# Side-chain replacements in a nanobody against a bacterial four helix bundle protein

The target was a bacterial four helix bundle protein, or one domain of it: MTTSKYDLEDRAFNFAADVRLFCKNLTKSLINMDDIKQVIRSSGSVGANYIEANEPLGAKDFKMRLKIARKEAKESRYWLKLIKISSEIEEVNKIEELIQEATELNKILSSIINKAKD

The starting nanobody, numbered sequentially along its chain: EVQLLESGGGLVQAGDSLRLSCAASGRTSSINTSGWFRQAPGKEREFVAAIIWILGSTYYADSVKGRFTISRDNAKNTVYLQMNSLKPEDTAIYYCAAREFMNPRYIGQPGSMDYWGQGTQVTVSS

The two are predicted to dock like this:
């Protein structure tokens, strides 16, 4: 299966959407509210920065936007792990799915960054 | 809280076409991916096709690509499977399935689905 830049755009959107769907069903508490807010921001930022990278002002801008998107994928994984600790999780497989997807997005973005010319 | 009801199954000849429908009711806002699985006698349930509602993206098993088309009608909360050029090996119980999440990487795993229909029999005679 060939992955295009538009396939990754959709994949990043699906990740952000699934994070929101998951968080929508969580019981909110003083302990997990900030973690939820952070993952909503970071998960949306993966796709937003990737979209920016697809319309670069130059080669440095392309690579910079990809690095920001990768940072946001790493950060999303971090917040998801904290949410798993701080929240009552009824469907553990669903949060594990999200953690794995954040990991896969990080790997894909790293591969693209490594292949990009300066 | 979500009910899926398949229809359109039946007995047909090899080479014929058949259209399956899956109507969703109940808390349909929790459905973001819908798909079809099938199970032949003595075999495990296998993935056939899926669609992500909001994006319209479609996915197919290799064995049905080019012959089957999945589509949706958002207004009716209904998913269709158009099956063309049917073969005897397509004989199976066809199940509608749905899940809350949109990530297509797990659509091939029956255990990842949140809701299942009761199934409809499709029999293709040679």

Binding was never measured, and every structure and outcome here is a model's prediction.

Variant 1. The nanobody received I to S at position 52 and L to N at position 55 in CDR2, and F to D at position 101 in CDR3. On the target, I52 had grazed N14, L55 had rested against D10 and F13, and F101 had nestled among D18, L21, F22, K94, E97 and L98. The variant was predicted to bind far worse and could not be placed reliably. Losing hydrophobic side chains probably hurt, though the three effects could not be separated. The starting nanobody remained the working design.

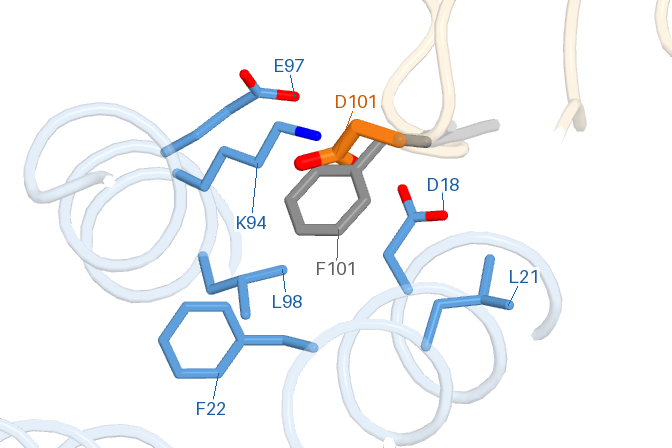
F to D at position 101, overlaid on the earlier pose, with the old side chain gray, the new one orange, and target residues including D18, F22 and L98 blue. The close-ups each come from a single predicted structure, whose polar contacts are dashed; the discussion ignores those that don't recur across predictions.

Variant 2. CDR3 took E to W at position 100, M to I at position 102 and N to S at position 103. E100 had hydrogen-bonded to target N25 and paired with K94, but lay near the like-charged E91. M102 had touched target N14 and A17, and N103 had hydrogen-bonded to E101. This combination scored above the working design and replaced it. W100 lay against target N25, E91 and K94, I102 touched A17, and positions 102 and 103 kept their backbone hydrogen bonds to D18. Target L21 now met binder N32 instead of F101. Trading charge repulsion for broad aromatic packing may have contributed.

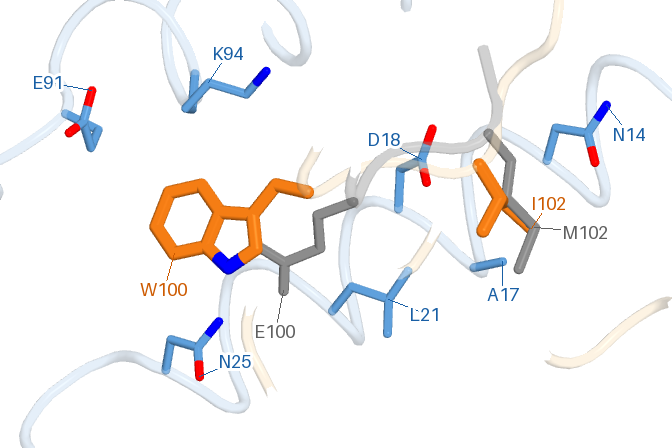
E to W at position 100 and M to I at position 102, with target A17, D18, N25, E91 and K94.

Variant 3. The lone replacement was F to L at position 101, where the ring had touched target D18, F22, K94, E97 and L98. The model rated binding less likely, and F101 stayed. Leucine reached only D18 and K94, suggesting that it was too small for this site despite being hydrophobic.

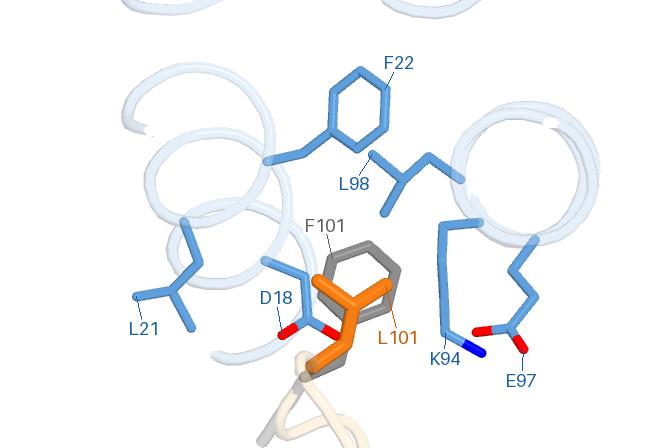
F to L at position 101, with target D18, F22, K94, E97 and L98.

Variant 4. Next came I to K at position 102, which had rested on target A17 and bonded through its backbone to D18. Predicted binding fell sharply, with no dependable pose, and the replacement was dropped. A charged amine was probably costly to bury against the small, nonpolar A17.

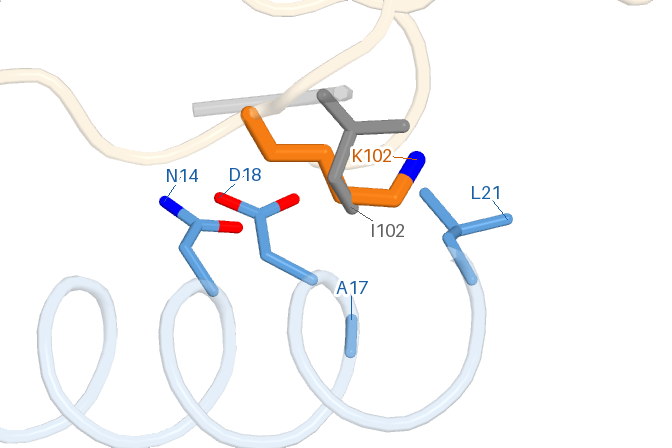
I to K at position 102, with target N14, A17, D18 and L21.

Variant 5. F to D at position 101 was tried alone, removing the ring that lay against target F22, L98 and their neighbors. It scored far below the working design, which was kept. D101 sat near target D18 and E97, the pose shifted, and binder S103 lost its backbone bond to D18. Charge repulsion likely compounded the lost packing.

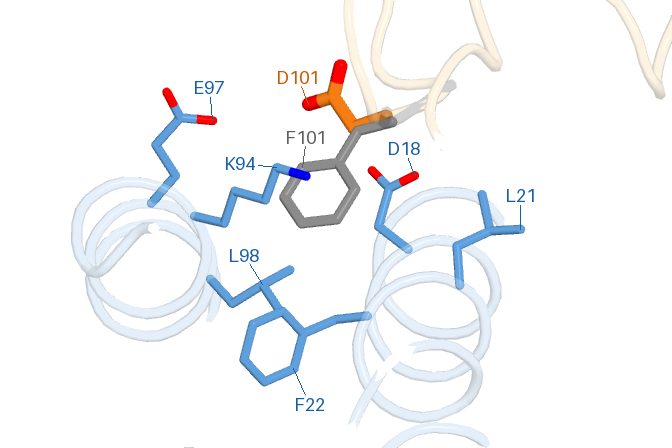
F to D at position 101, with target D18, F22, E97 and L98.

Variant 6. This variant combined W to E at position 100, F to L at position 101 and S to Y at position 112. W100 had covered target N25, E91 and K94, F101 had occupied the site by F22 and L98, and S112 had brushed K94. It was predicted to bind worse and was discarded. E100 touched only K94, L101 missed F22 and L98, and Y112 merely grazed E97. Reduced packing was a plausible cause, as leucine had already been unfavorable alone.

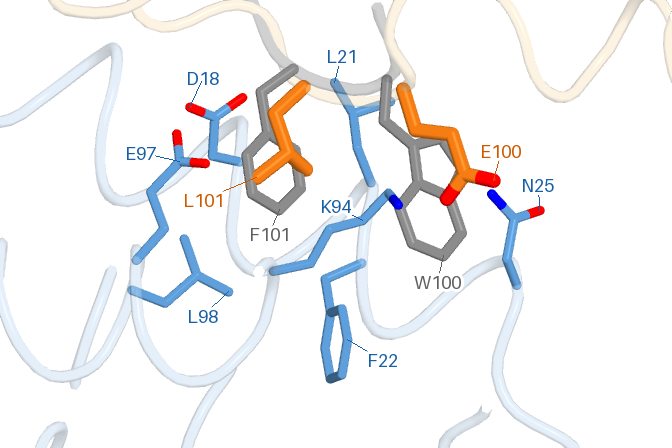
W to E at position 100 and F to L at position 101, with target F22, N25, K94 and L98.

Variant 7. In CDR1, S to R at position 30 replaced a residue that had only skimmed target N25. By the model, this variant was more likely to bind, and it became the working design. R30 formed salt bridges with E90 and E91 in a target loop, and binder R27 also paired with E90. Arginine's length and positive charge apparently suited this acidic patch.

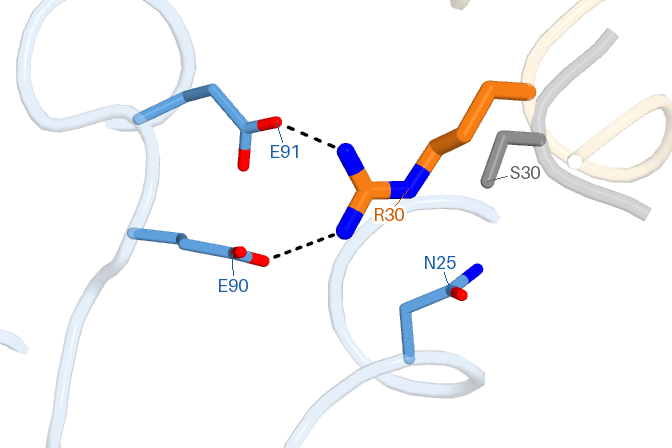
S to R at position 30, with target N25, E90 and E91.

Variant 8. The replacements were F to Y at position 101, Y to F at position 106 and D to G at position 114. F101 had sat by target F22 and L98, Y106 had leaned on E97, and D114 had formed a salt bridge with K94. The variant scored below the working design and was set aside. Y101 hydrogen-bonded to target E91 and gained L21, but left E97 and L98. F106 still touched E97, while G114 made no lasting contact and binder R27 and R30 lost their salt bridges. The lost charge pairs may have outweighed the new contacts.

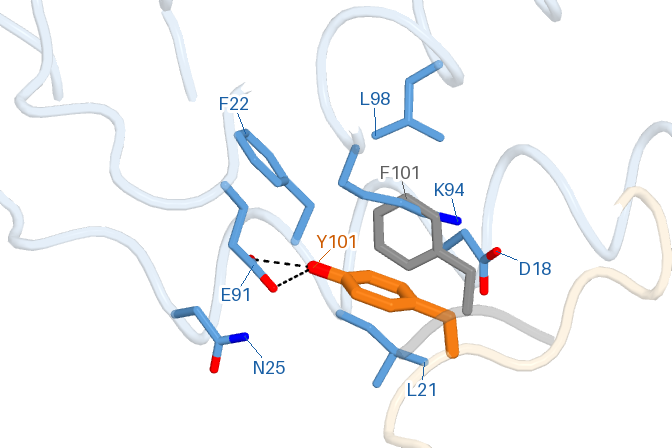
F to Y at position 101, with target L21, F22, E91 and L98.

Variant 9. The nanobody took L to I at position 55, S to N at position 103 and S to K at position 112. L55 had lightly touched target F13 and N14, S103 had bonded through its backbone to D18, and S112 had lacked a stable contact. The model predicted better binding, and all three replacements were carried forward. The new residues behaved much like the old ones, so the contacts did not explain the gain.

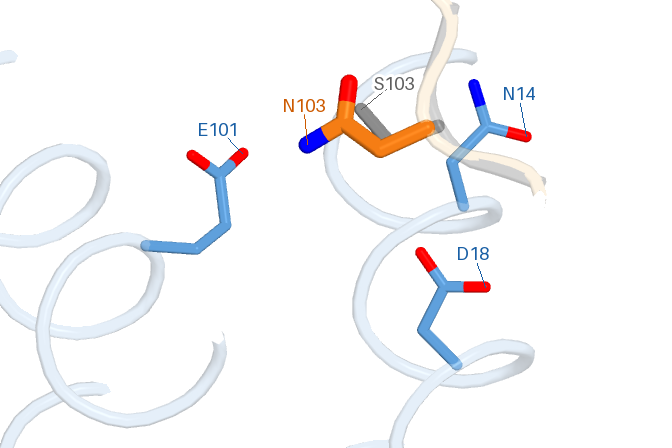
S to N at position 103, with target N14, D18 and E101.

Variant 10. F to L at position 101 was tried in this new background, where the ring still touched target D18, F22, K94, E97 and L98. Predicted binding was worse, so the working design stood. Leucine again reached only D18 and K94, and binder R27, I102 and R105 lost contacts with target E90, A17 and R11, respectively. The ring seemed to steady the wider interface.

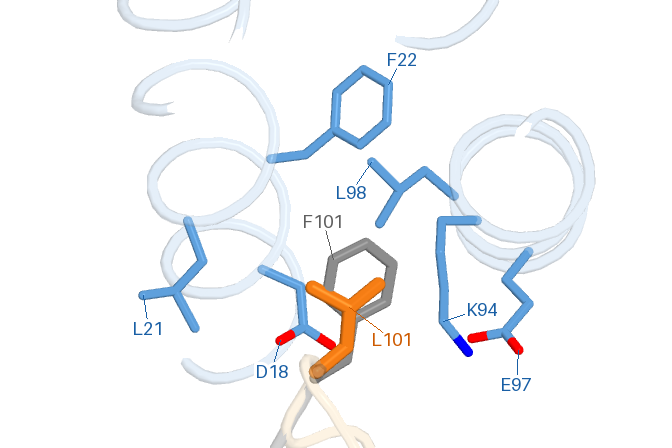
F to L at position 101, with target D18, F22, K94 and L98.

Variant 11. CDR3 received W to H at position 100, N to T at position 103 and R to N at position 105. W100 had lain against target F22, N25 and K94, N103 had made the backbone bond to D18, and R105 had touched the like-charged R11. The model judged this variant less likely to bind, and it was not kept. H100 hydrogen-bonded to target N25 and the L21 backbone, T103 retained the D18 bond, and N105 bonded to E101. These polar contacts perhaps failed to offset the lost tryptophan packing and the broken salt bridge from binder R30 to target E90.

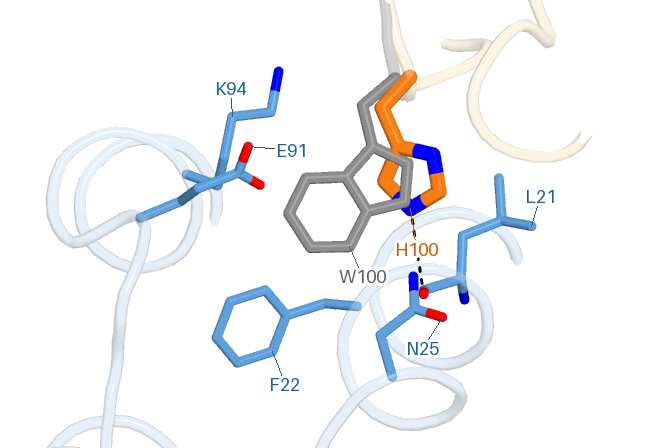
W to H at position 100, with target L21, F22, N25 and K94.

Variant 12. This variant joined F to M at position 101, I to S at position 102 and Y to L at position 106. On the target, F101 had filled the site by F22 and L98, I102 had touched N14 and A17, and Y106 had met E97. It scored far below the working design and was dropped. M101 kept most of the ring's partners, L106 still met E97, and S102 hydrogen-bonded to N14 and D18 but left A17. Binder R27 and R30 lost target E90. Smaller or more flexible side chains may have loosened the fit.

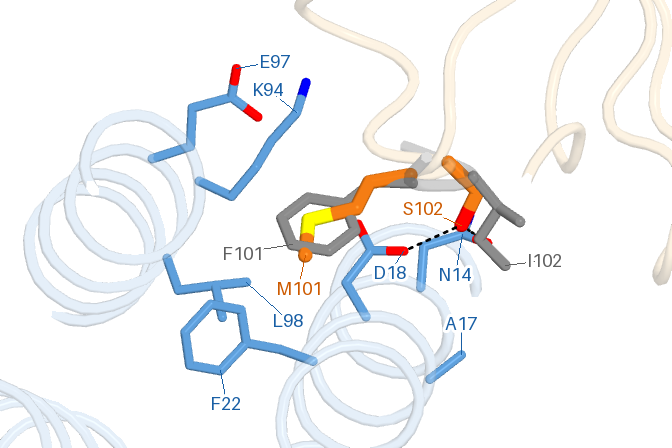
F to M at position 101 and I to S at position 102, with target N14, A17, D18, F22 and L98.

Variant 13. The replacements were N to L at position 32, R to K at position 99 and W to L at position 100. N32 had touched target L21, R99 had formed a salt bridge with E97 near K94, and W100 had covered F22, N25 and K94. Much worse binding was predicted, and the working design stayed. No trustworthy pose emerged, so the loss of tryptophan's broad surface was only one possible cause.

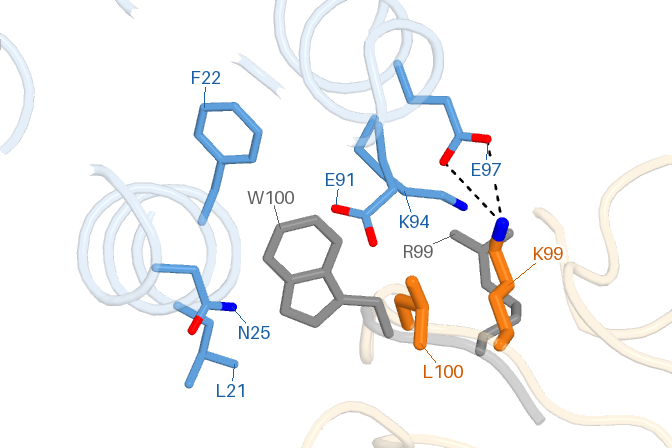
R to K at position 99 and W to L at position 100, with target F22, N25, K94 and E97.

Variant 14. CDR3 took R to P at position 99, F to Y at position 101 and I to P at position 102. R99 had paired with target E97, F101 had touched F22 and L98, and I102 had bonded through its backbone to D18. The model found binding far less likely and settled on no clear pose, so the variant was discarded. Proline restricts the backbone and lacks an amide hydrogen, which may have disrupted the loop and its bond to D18.

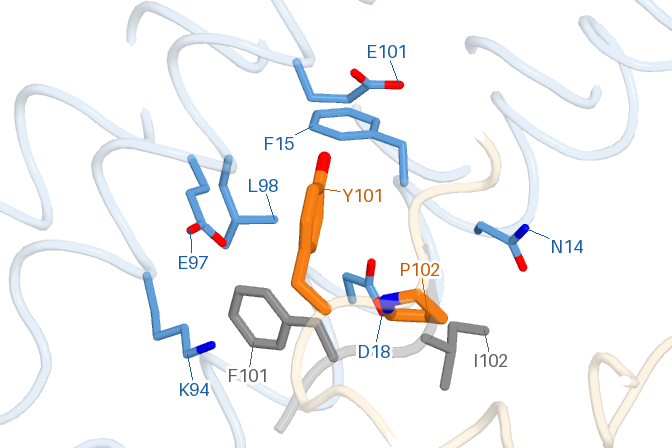
F to Y at position 101 and I to P at position 102, with target N14, D18, E97 and L98.

Variant 15. R to A at position 99, F to N at position 101 and Y to A at position 106 replaced residues that had all contacted target E97, with F101 also reaching F22 and L98. The variant scored far below the working design and was not adopted. It had no reliable placement, probably because a salt bridge and two aromatic rings were removed together.

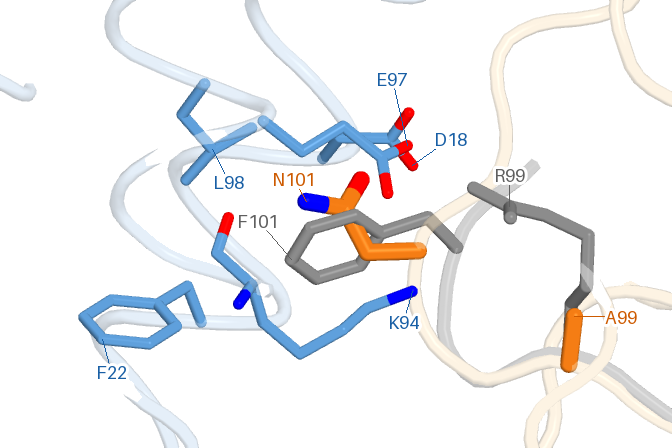
R to A at position 99 and F to N at position 101, overlaid on the earlier pose, with target F22, K94, E97 and L98.

The best design was variant 9, predicted to bind far better than the start, with a confidently modelled interface. It differed from the start by R30, I55, W100, I102 and K112.

Its sequence was: EVQLLESGGGLVQAGDSLRLSCAASGRTSRINTSGWFRQAPGKEREFVAAIIWIIGSTYYADSVKGRFTISRDNAKNTVYLQMNSLKPEDTAIYYCAARWFINPRYIGQPGKMDYWGQGTQVTVSS

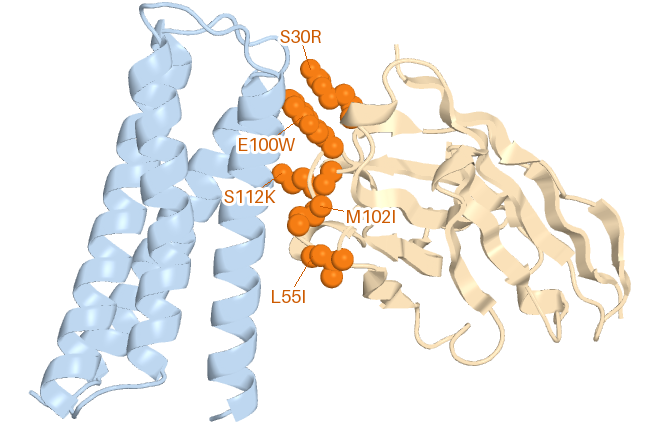
The final complex, with the target pale blue, the nanobody pale orange and the side chains that differ from the start as orange spheres.

The predictions favored a binder with phenylalanine at position 101, set against target F22 and L98 and flanked by D18, K94 and E97. Arginine at position 30 suited the acidic target loop at E90 and E91, supported by binder R27. Position 102 favored a nonpolar side chain against target A17, with the backbone at 102 and 103 bonding to D18. Tryptophan at position 100, salt bridges from binder R99 to target E97 and from binder D114 to target K94, and Y106 against target E97 completed the core, although none was tested alone. The predictions argued against leucine or an acid at position 101 and lysine at position 102. Less directly, they disfavored prolines in this part of CDR3 and trading broad packing or salt bridges for extra hydrogen bonds.